The target is a bacterial SET domain-containing protein.

Target sequence: MDHPLVYVKESVIHGKGLFAKQTIKAGAIIGEIAGKPAADDGPYVLWLDEDSRLAIEVQNVFKYINHNPEPNACYYDDLTVVALRDIEKDEEITHHYGECWDE

Starting binder: GVEEFERRILGRFLANPEAVREIIKELRAYIKEVHERLKAQEPSEDEDGGDPAPFQMANLMKLLRKLRNSTSPENRLRYIRRAFKILRLLQ

The two are predicted to dock like this:
Amino acid sequence: MDHPLVYVKESVIHGKGLFAKQTIKAGAIIGEIAGKPAADDGPYVLWLDEDSRLAIEVQNVFKYINHNPEPNACYYDDLTVVALRDIEKDEEITHHYGECWDE
Amino acid sequence: GVEEFERRILGRFLANPEAVREIIKELRAYIKEVHERLKAQEPSEDEDGGDPAPFQMANLMKLLRKLRNSTSPENRLRYIRRAFKILRLLQ
Repeated sequence: MDHPLVYVKESVIHGKGLFAKQTIKAGAIIGEIAGKPAADDGPYVLWLDEDSRLAIEVQNVFKYINHNPEPNACYYDDLTVVALRDIEKDEEITHHYGECWDE
Repeated sequence: GVEEFERRILGRFLANPEAVREIIKELRAYIKEVHERLKAQEPSEDEDGGDPAPFQMANLMKLLRKLRNSTSPENRLRYIRRAFKILRLLQ
């Protein structure tokens, strides 16, 4: 998967993750989560709205974004991925599963 | 397993539909246990990713938020049952 700002790195110890190709400034748009419509649940199926059953099966590089309790990125309901702080070249890009995880 | 946990949670909810905060705490703890188990297992999906079932975890968090924010017992029950549908897929 080719992307201008991020790359996927494989590790026997950690598995796959999403990493920065270059410095990404806080507030910058990193990219957009994308895929195809999904009718059923699955490991890469992301709900856009729980009540409407609208979902996508994520198929782009952002399927590899890992969870961190103190993440450096997030995504919004429009699937835009944004840097929460400066991200250095080759630093792993991470998100949070949701605020209920830590409550 | 998950079936006995589901019966306990549904029973507690039906006995007191307003005690949702405790139910959310128990669901969160169980979800975290499932996540740790999946991380420790031989990852049949390592060919294709890092974290196990990453968007199902995010979806479960959306359901916990809905459960917390809903004032309708009918919707709360629906969100609880939906969460267990996902959790059964993860067993």

All structures and outcomes here come from computation rather than experiment, so every statement about binding is a prediction.

## Trial 1: Phe55

Problem: In the binder's third helix, Phe55 rests against target Tyr44, Leu46, Val58 and Lys63. What does p.Phe55Lys do?

Solution: It is expected to hurt badly. The binder no longer has a reliable predicted placement, probably because a flexible, charged chain replaces a ring in a largely hydrophobic pocket.

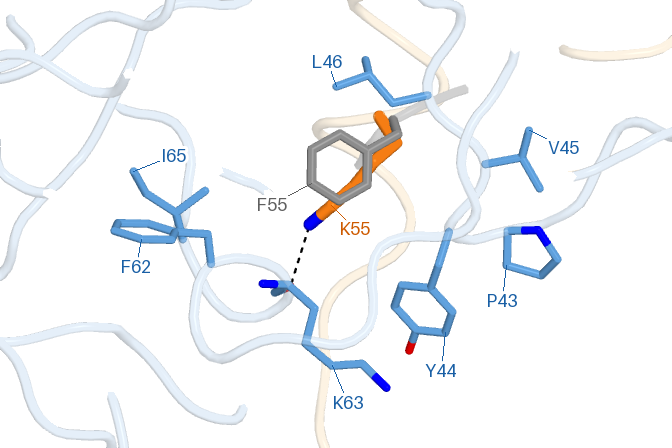
The p.Phe55Lys edit near target Tyr44, Leu46 and Lys63, with the old side chain gray, the new one orange and target residues blue. These views use one predicted model apiece and draw its polar contacts as dashes; the text follows the consensus of the predictions, so the two can differ.

## Trial 2: His35

Problem: Binder His35, in the second helix, touches target Tyr97 and Trp101 and hydrogen-bonds to the tyrosine. Can p.His35Asn stand in?

Solution: The swap is expected to hurt severely. Asparagine keeps those contacts, so they explain little, though binder Arg28 loses its hold on target Cys100 and Glu103. Histidine's particular shape may matter.

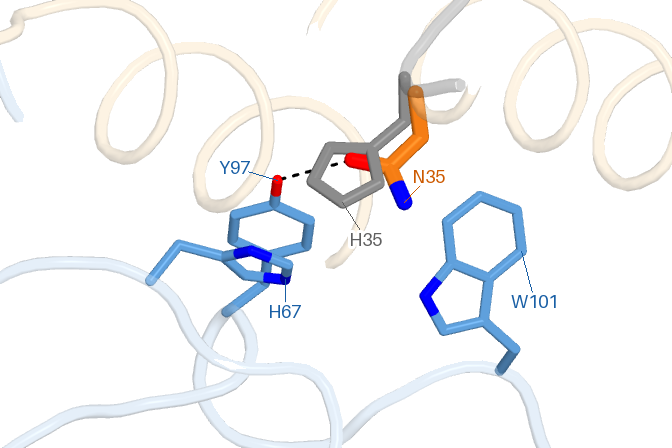
The p.His35Asn edit beside target Tyr97 and Trp101, with the old binder overlaid on the new pose.

## Trial 3: Glu45 and Leu63

Problem: Binder loop residue Glu45 has no lasting target contact, while Leu63, in the third helix, leans on target Trp47. How do p.Glu45Lys and p.Leu63Tyr fare?

Solution: Together they are expected to hurt a great deal. Lys45 finds no steady partner, and Tyr63 hydrogen-bonds to target Ser52. Target Trp47 loses binder residues 63, 82 and 86, suggesting a disrupted hydrophobic cluster, though neither edit is tested alone.

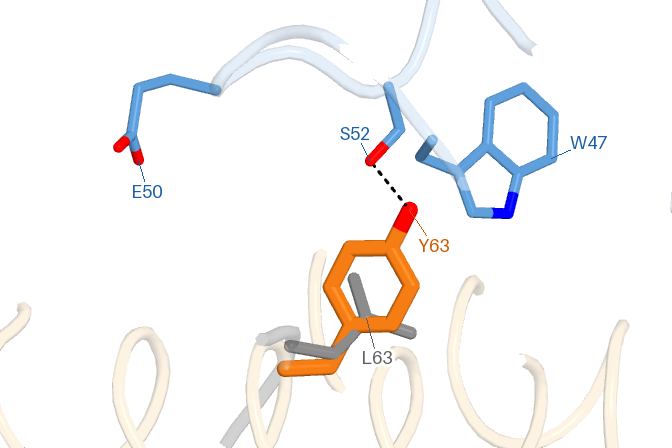
The p.Leu63Tyr edit with target Trp47, Glu50 and Ser52.

## Trial 4: His35 and Ala58

Problem: Binder His35 meets target Tyr97 and Trp101, and Ala58, in the third helix, only grazes target Tyr75 and Tyr97. What follows from p.His35Trp with p.Ala58Tyr?

Solution: This pair is expected to hurt. Trp35 additionally reaches target His67, and Tyr58 contacts target Leu46, Tyr75, His95 and Tyr97. Binder Asp51, however, lets go of target Asn66 and His67. The larger rings may crowd the site.

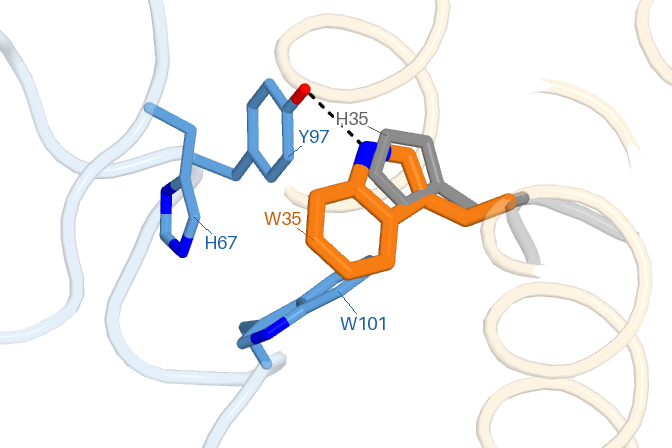
The p.His35Trp edit among target His67, Tyr97 and Trp101.

## Trial 5: Lys39 and Pro54

Problem: Binder Lys39, in the second helix, has no steady target partner, and Pro54, in the third, touches target Tyr44. What about p.Lys39Arg and p.Pro54Asn?

Solution: They are expected to help, and both enter the reference, the best design so far. Arg39 lies against target His14, while Asn54 hydrogen-bonds to target Asn66 and the Ile65 backbone. An amide offers bonds that proline's ring cannot, but either edit could supply the gain.

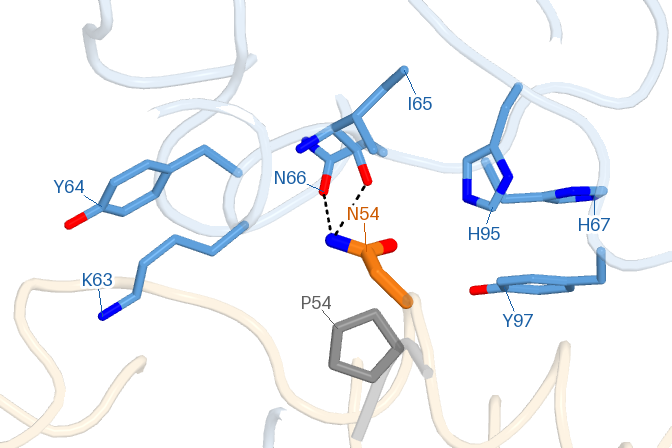
The p.Pro54Asn edit near target Ile65 and Asn66.

## Trial 6: Asn59 and Lys85

Problem: In the binder's third helix, Asn59 hydrogen-bonds to the backbone of target Val45 and Trp47. In the fourth, Lys85 forms a salt bridge with target Asp41. How do p.Asn59Asp and p.Lys85Tyr compare with the reference?

Solution: They are expected to hurt. Asp59 loses the Val45 bond and brings negative charge near target Asp41 and Glu50. Tyr85 hydrogen-bonds to target Asp40 but cannot form a salt bridge. Both changes plausibly suit this acidic surface poorly.

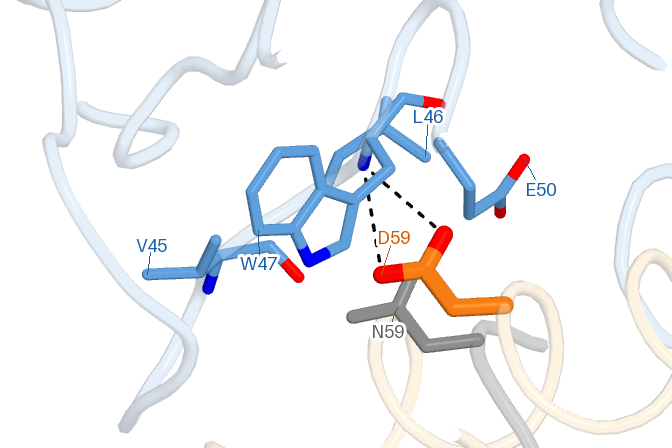
The p.Asn59Asp edit beside target Val45, Trp47 and Glu50.

## Trial 7: Phe55 and Arg78

Problem: Binder Phe55 occupies the pocket by target Tyr44 and Leu46, and Arg78, in the fourth helix, pairs with target Asp51. What happens with p.Phe55Gln and p.Arg78Tyr?

Solution: The combination is expected to hurt. Gln55 bonds to the backbone of target Lys63 but loses target Val58, and Tyr78 merely brushes target Ser52. Reduced hydrophobic burial, the missing salt bridge, or both could be responsible.

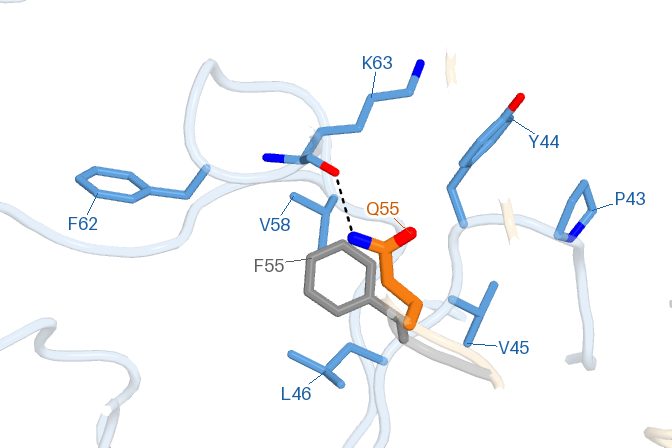
The p.Phe55Gln edit with target Tyr44, Leu46, Val58 and Lys63.

## Trial 8: Ala58

Problem: Binder Ala58 scarcely reaches target Tyr75 and Tyr97. What does p.Ala58Val change?

Solution: Valine is expected to help and joins the reference. It nestles against target Leu46 and Tyr97, apparently filling space that alanine leaves empty without the bulk of the tyrosine tried earlier.

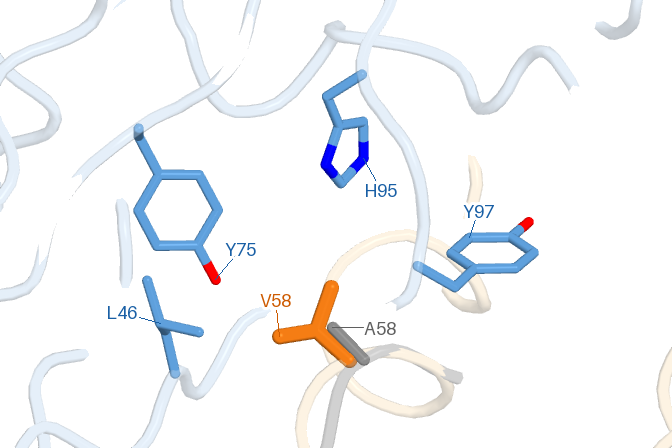
The p.Ala58Val edit near target Leu46 and Tyr97.

## Trial 9: Asp48 and Val58

Problem: Binder loop residue Asp48 forms a salt bridge with target Lys63 and contacts Tyr64, while binder Val58 touches target Leu46 and Tyr97. What comes of p.Asp48Ser with p.Val58Ala?

Solution: These edits are expected to hurt. Ser48 makes only a backbone hydrogen bond to target Lys63, and Ala58 again hardly meets the target. Undoing the previous gain probably contributes, leaving the salt bridge's worth unclear.

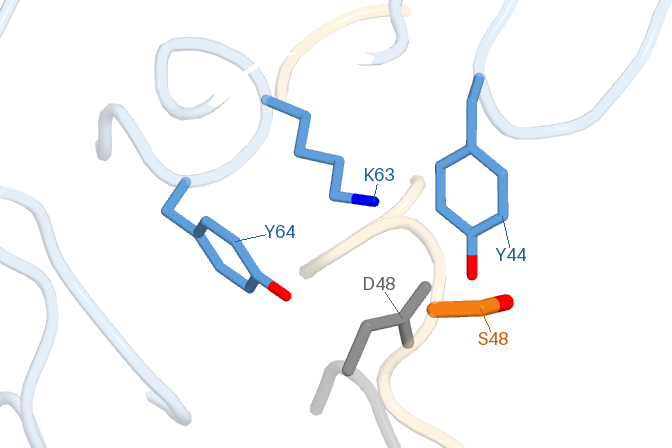
The p.Asp48Ser edit beside target Lys63 and Tyr64.

## Trial 10: Lys62

Problem: Binder Lys62, in the third helix, bonds to the backbone of target Trp47 and lies along Glu50. Does p.Lys62Ser matter?

Solution: It is expected to make little difference and is not kept. Serine hydrogen-bonds to target Glu50, perhaps offsetting the lost contacts, which include binder Arg65's salt bridge to that glutamate.

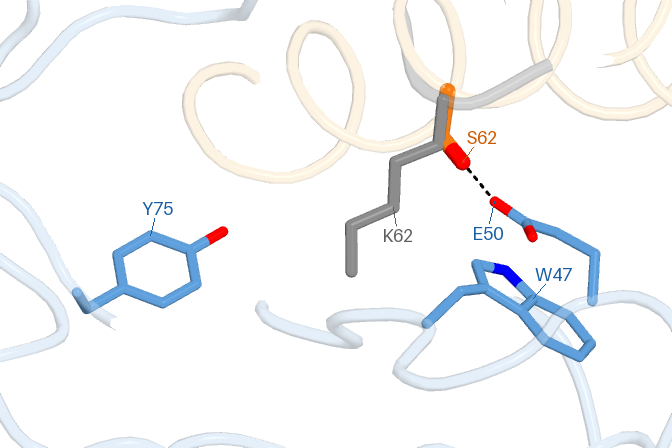
The p.Lys62Ser edit with target Trp47 and Glu50.

## Trial 11: Phe5

Problem: Binder Phe5, in the first helix, makes no sustained target contact. What is the effect of p.Phe5Leu?

Solution: Predicted binding is essentially unchanged, and the reference stands. Leucine also stays clear of the target, which likely explains the indifference.

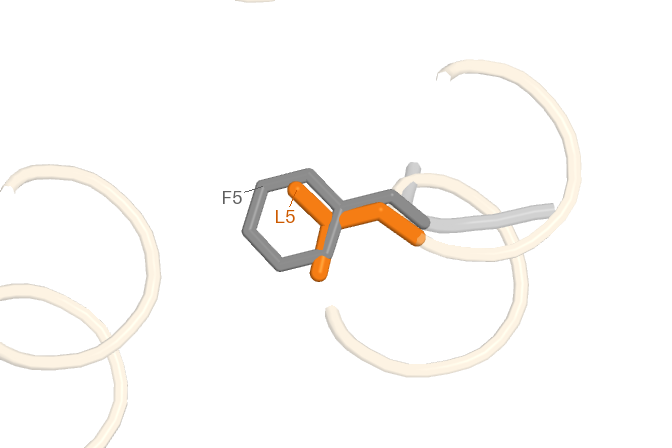
The p.Phe5Leu edit, with no target residue close enough to draw.

## Trial 12: Phe55

Problem: Binder Phe55 still contacts target Tyr44, Leu46, Val58 and Lys63. How does p.Phe55Arg perform?

Solution: Arginine is expected to hurt. It keeps target Tyr44 and bonds to the Lys63 backbone, but abandons target Leu46 and Val58. A polar bond seems a poor trade for a buried ring.

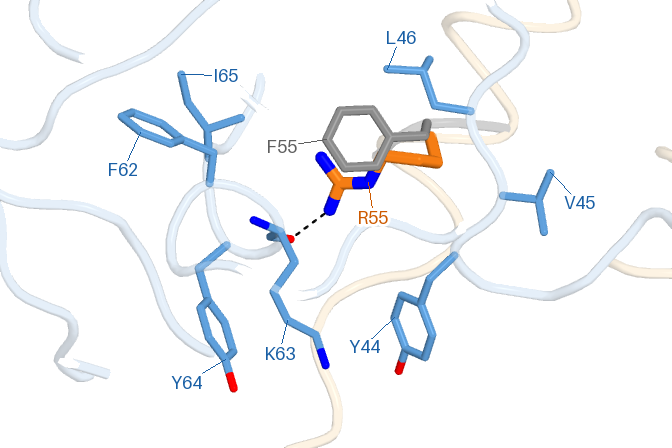
The p.Phe55Arg edit near target Tyr44, Leu46 and Lys63.

## Trial 13: Asp51 and Leu89

Problem: Binder loop residue Asp51 hydrogen-bonds to target His14, and Leu89, in the fourth helix, touches target Asp41. What do p.Asp51Phe and p.Leu89Arg bring?

Solution: The pair is expected to help, and both edits join the reference. Phe51 rests against target His14, while Arg89 forms a salt bridge with target Asp40 and bonds to the Asp41 backbone. Ring contact and complementary charge are both plausible causes, and this trial cannot separate them.

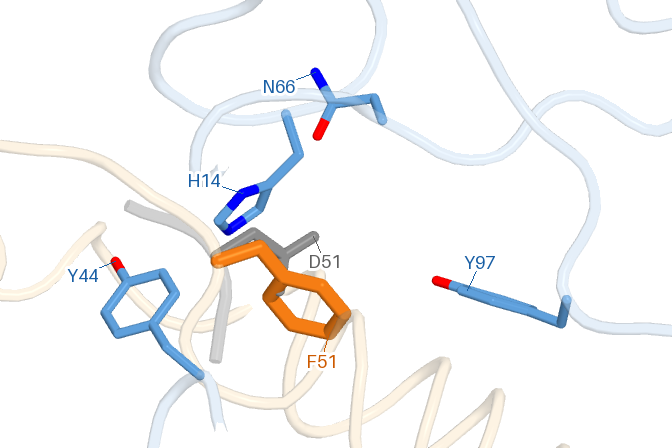
The p.Asp51Phe edit with target His14, Tyr44, Asn66 and Tyr97.

## Trial 14: Arg39 and Arg65

Problem: Binder Arg39 now bonds to the backbone of target Ile13, and Arg65, in the third helix, pairs with target Glu50. What results from p.Arg39Leu and p.Arg65Leu?

Solution: The expected effect is about neutral, so neither is adopted. Leu39 touches target His14 and Leu65 touches target Cys100. New nonpolar contacts may balance the lost polar ones.

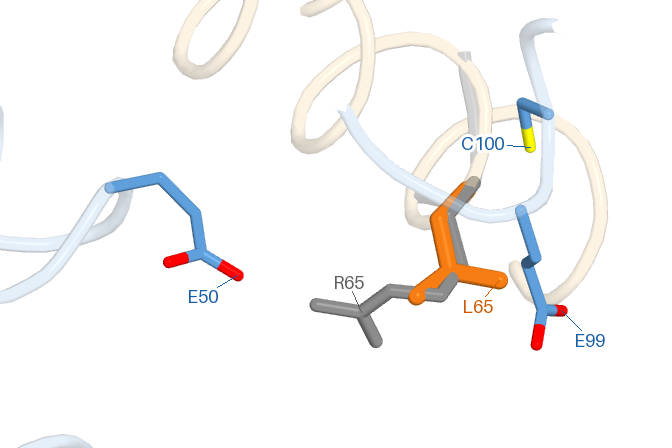
The p.Arg65Leu edit near target Glu50 and Cys100.

## Trial 15: Phe55 and Lys66

Problem: In the binder's third helix, Phe55 now sits among target Tyr44, Leu46, Val58 and Ile65, and Lys66 engages target Glu50 and Asp51. How do p.Phe55Tyr and p.Lys66Arg fare?

Solution: They are expected neither to help nor to hurt appreciably, and the reference stays. Tyr55 holds the pocket, reaching target Ile33, Tyr75 and the Phe62 backbone. Arg66 trades the salt bridge for hydrogen bonds to target Ser52 and the Asp49 backbone. Retaining a ring and a positive charge probably preserves what matters.

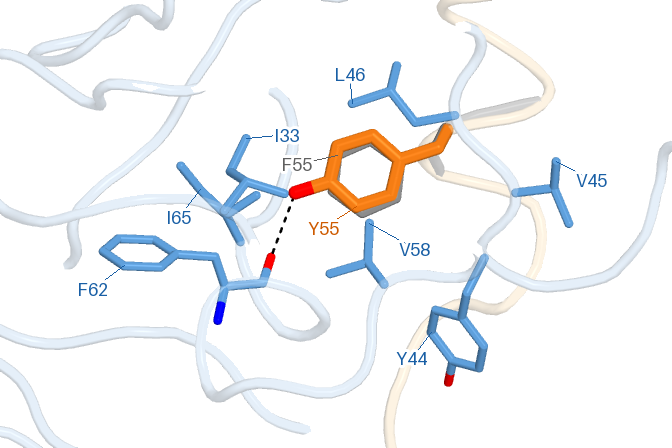
The p.Phe55Tyr edit among target Ile33, Tyr44, Leu46, Val58 and Phe62.

## Trial 16: Asn54 and Phe55

Problem: Binder Asn54 hydrogen-bonds to target His95 and the Ile65 backbone, next to Phe55 in its hydrophobic pocket. What happens with p.Asn54His and p.Phe55Lys?

Solution: This combination is expected to hurt. His54 touches target Ile65, His95, Tyr97 and their neighbors but loses asparagine's hydrogen bonds. Lys55 lies along target Tyr44, Leu46 and Val58 and bonds to the Phe62 backbone. Given the first trial, lysine is a likely culprit, though histidine may contribute.

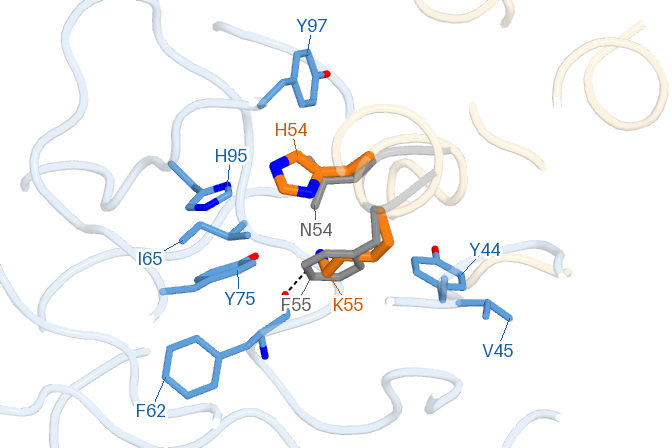
The p.Asn54His and p.Phe55Lys edits near target Tyr44, Phe62, Ile65, His95 and Tyr97.

## The resulting design

The best design overall comes from trial 13 and carries p.Lys39Arg, p.Asp51Phe, p.Pro54Asn, p.Ala58Val and p.Leu89Arg. It is predicted to bind far better than the start, with a confidently modelled interface.

Final binder: GVEEFERRILGRFLANPEAVREIIKELRAYIKEVHERLRAQEPSEDEDGGFPANFQMVNLMKLLRKLRNSTSPENRLRYIRRAFKILRRLQ

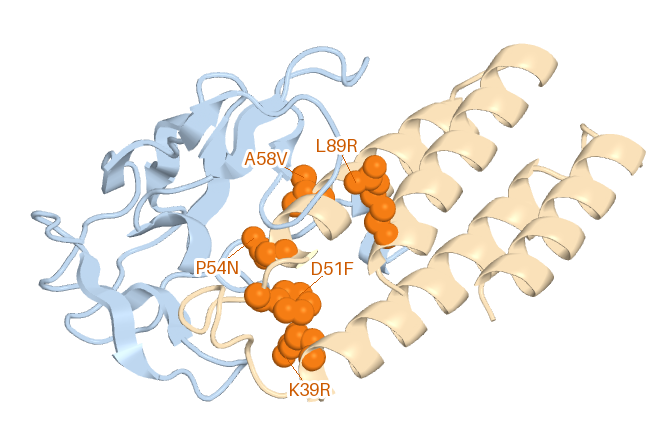
The final complex, with the target pale blue, the binder pale orange and side chains that differ from the start as orange spheres.

## What this target wants

The predictions favor a hydrophobic center on the binder's third helix: an aromatic ring at position 55 against target Tyr44, Leu46 and Val58, and a compact valine at 58 against target Leu46 and Tyr97. They also favor keeping binder His35 beside target Tyr97 and Trp101.

Evidence from paired edits is less certain. It supports binder Leu63 against target Trp47, neutral amides at binder positions 54 and 59 for backbone hydrogen bonds, Phe51 against target His14, and positive side chains at binder positions 85 and 89 facing target Asp40 and Asp41. Binder positions 5, 39, 62 and 65 appear more forgiving.

The predictions argue against charged or nonaromatic polar residues at binder position 55 and asparagine at 35. More tentatively, they discourage bulkier rings at 35, 58 and 63, and added negative charge near the target's acidic loops.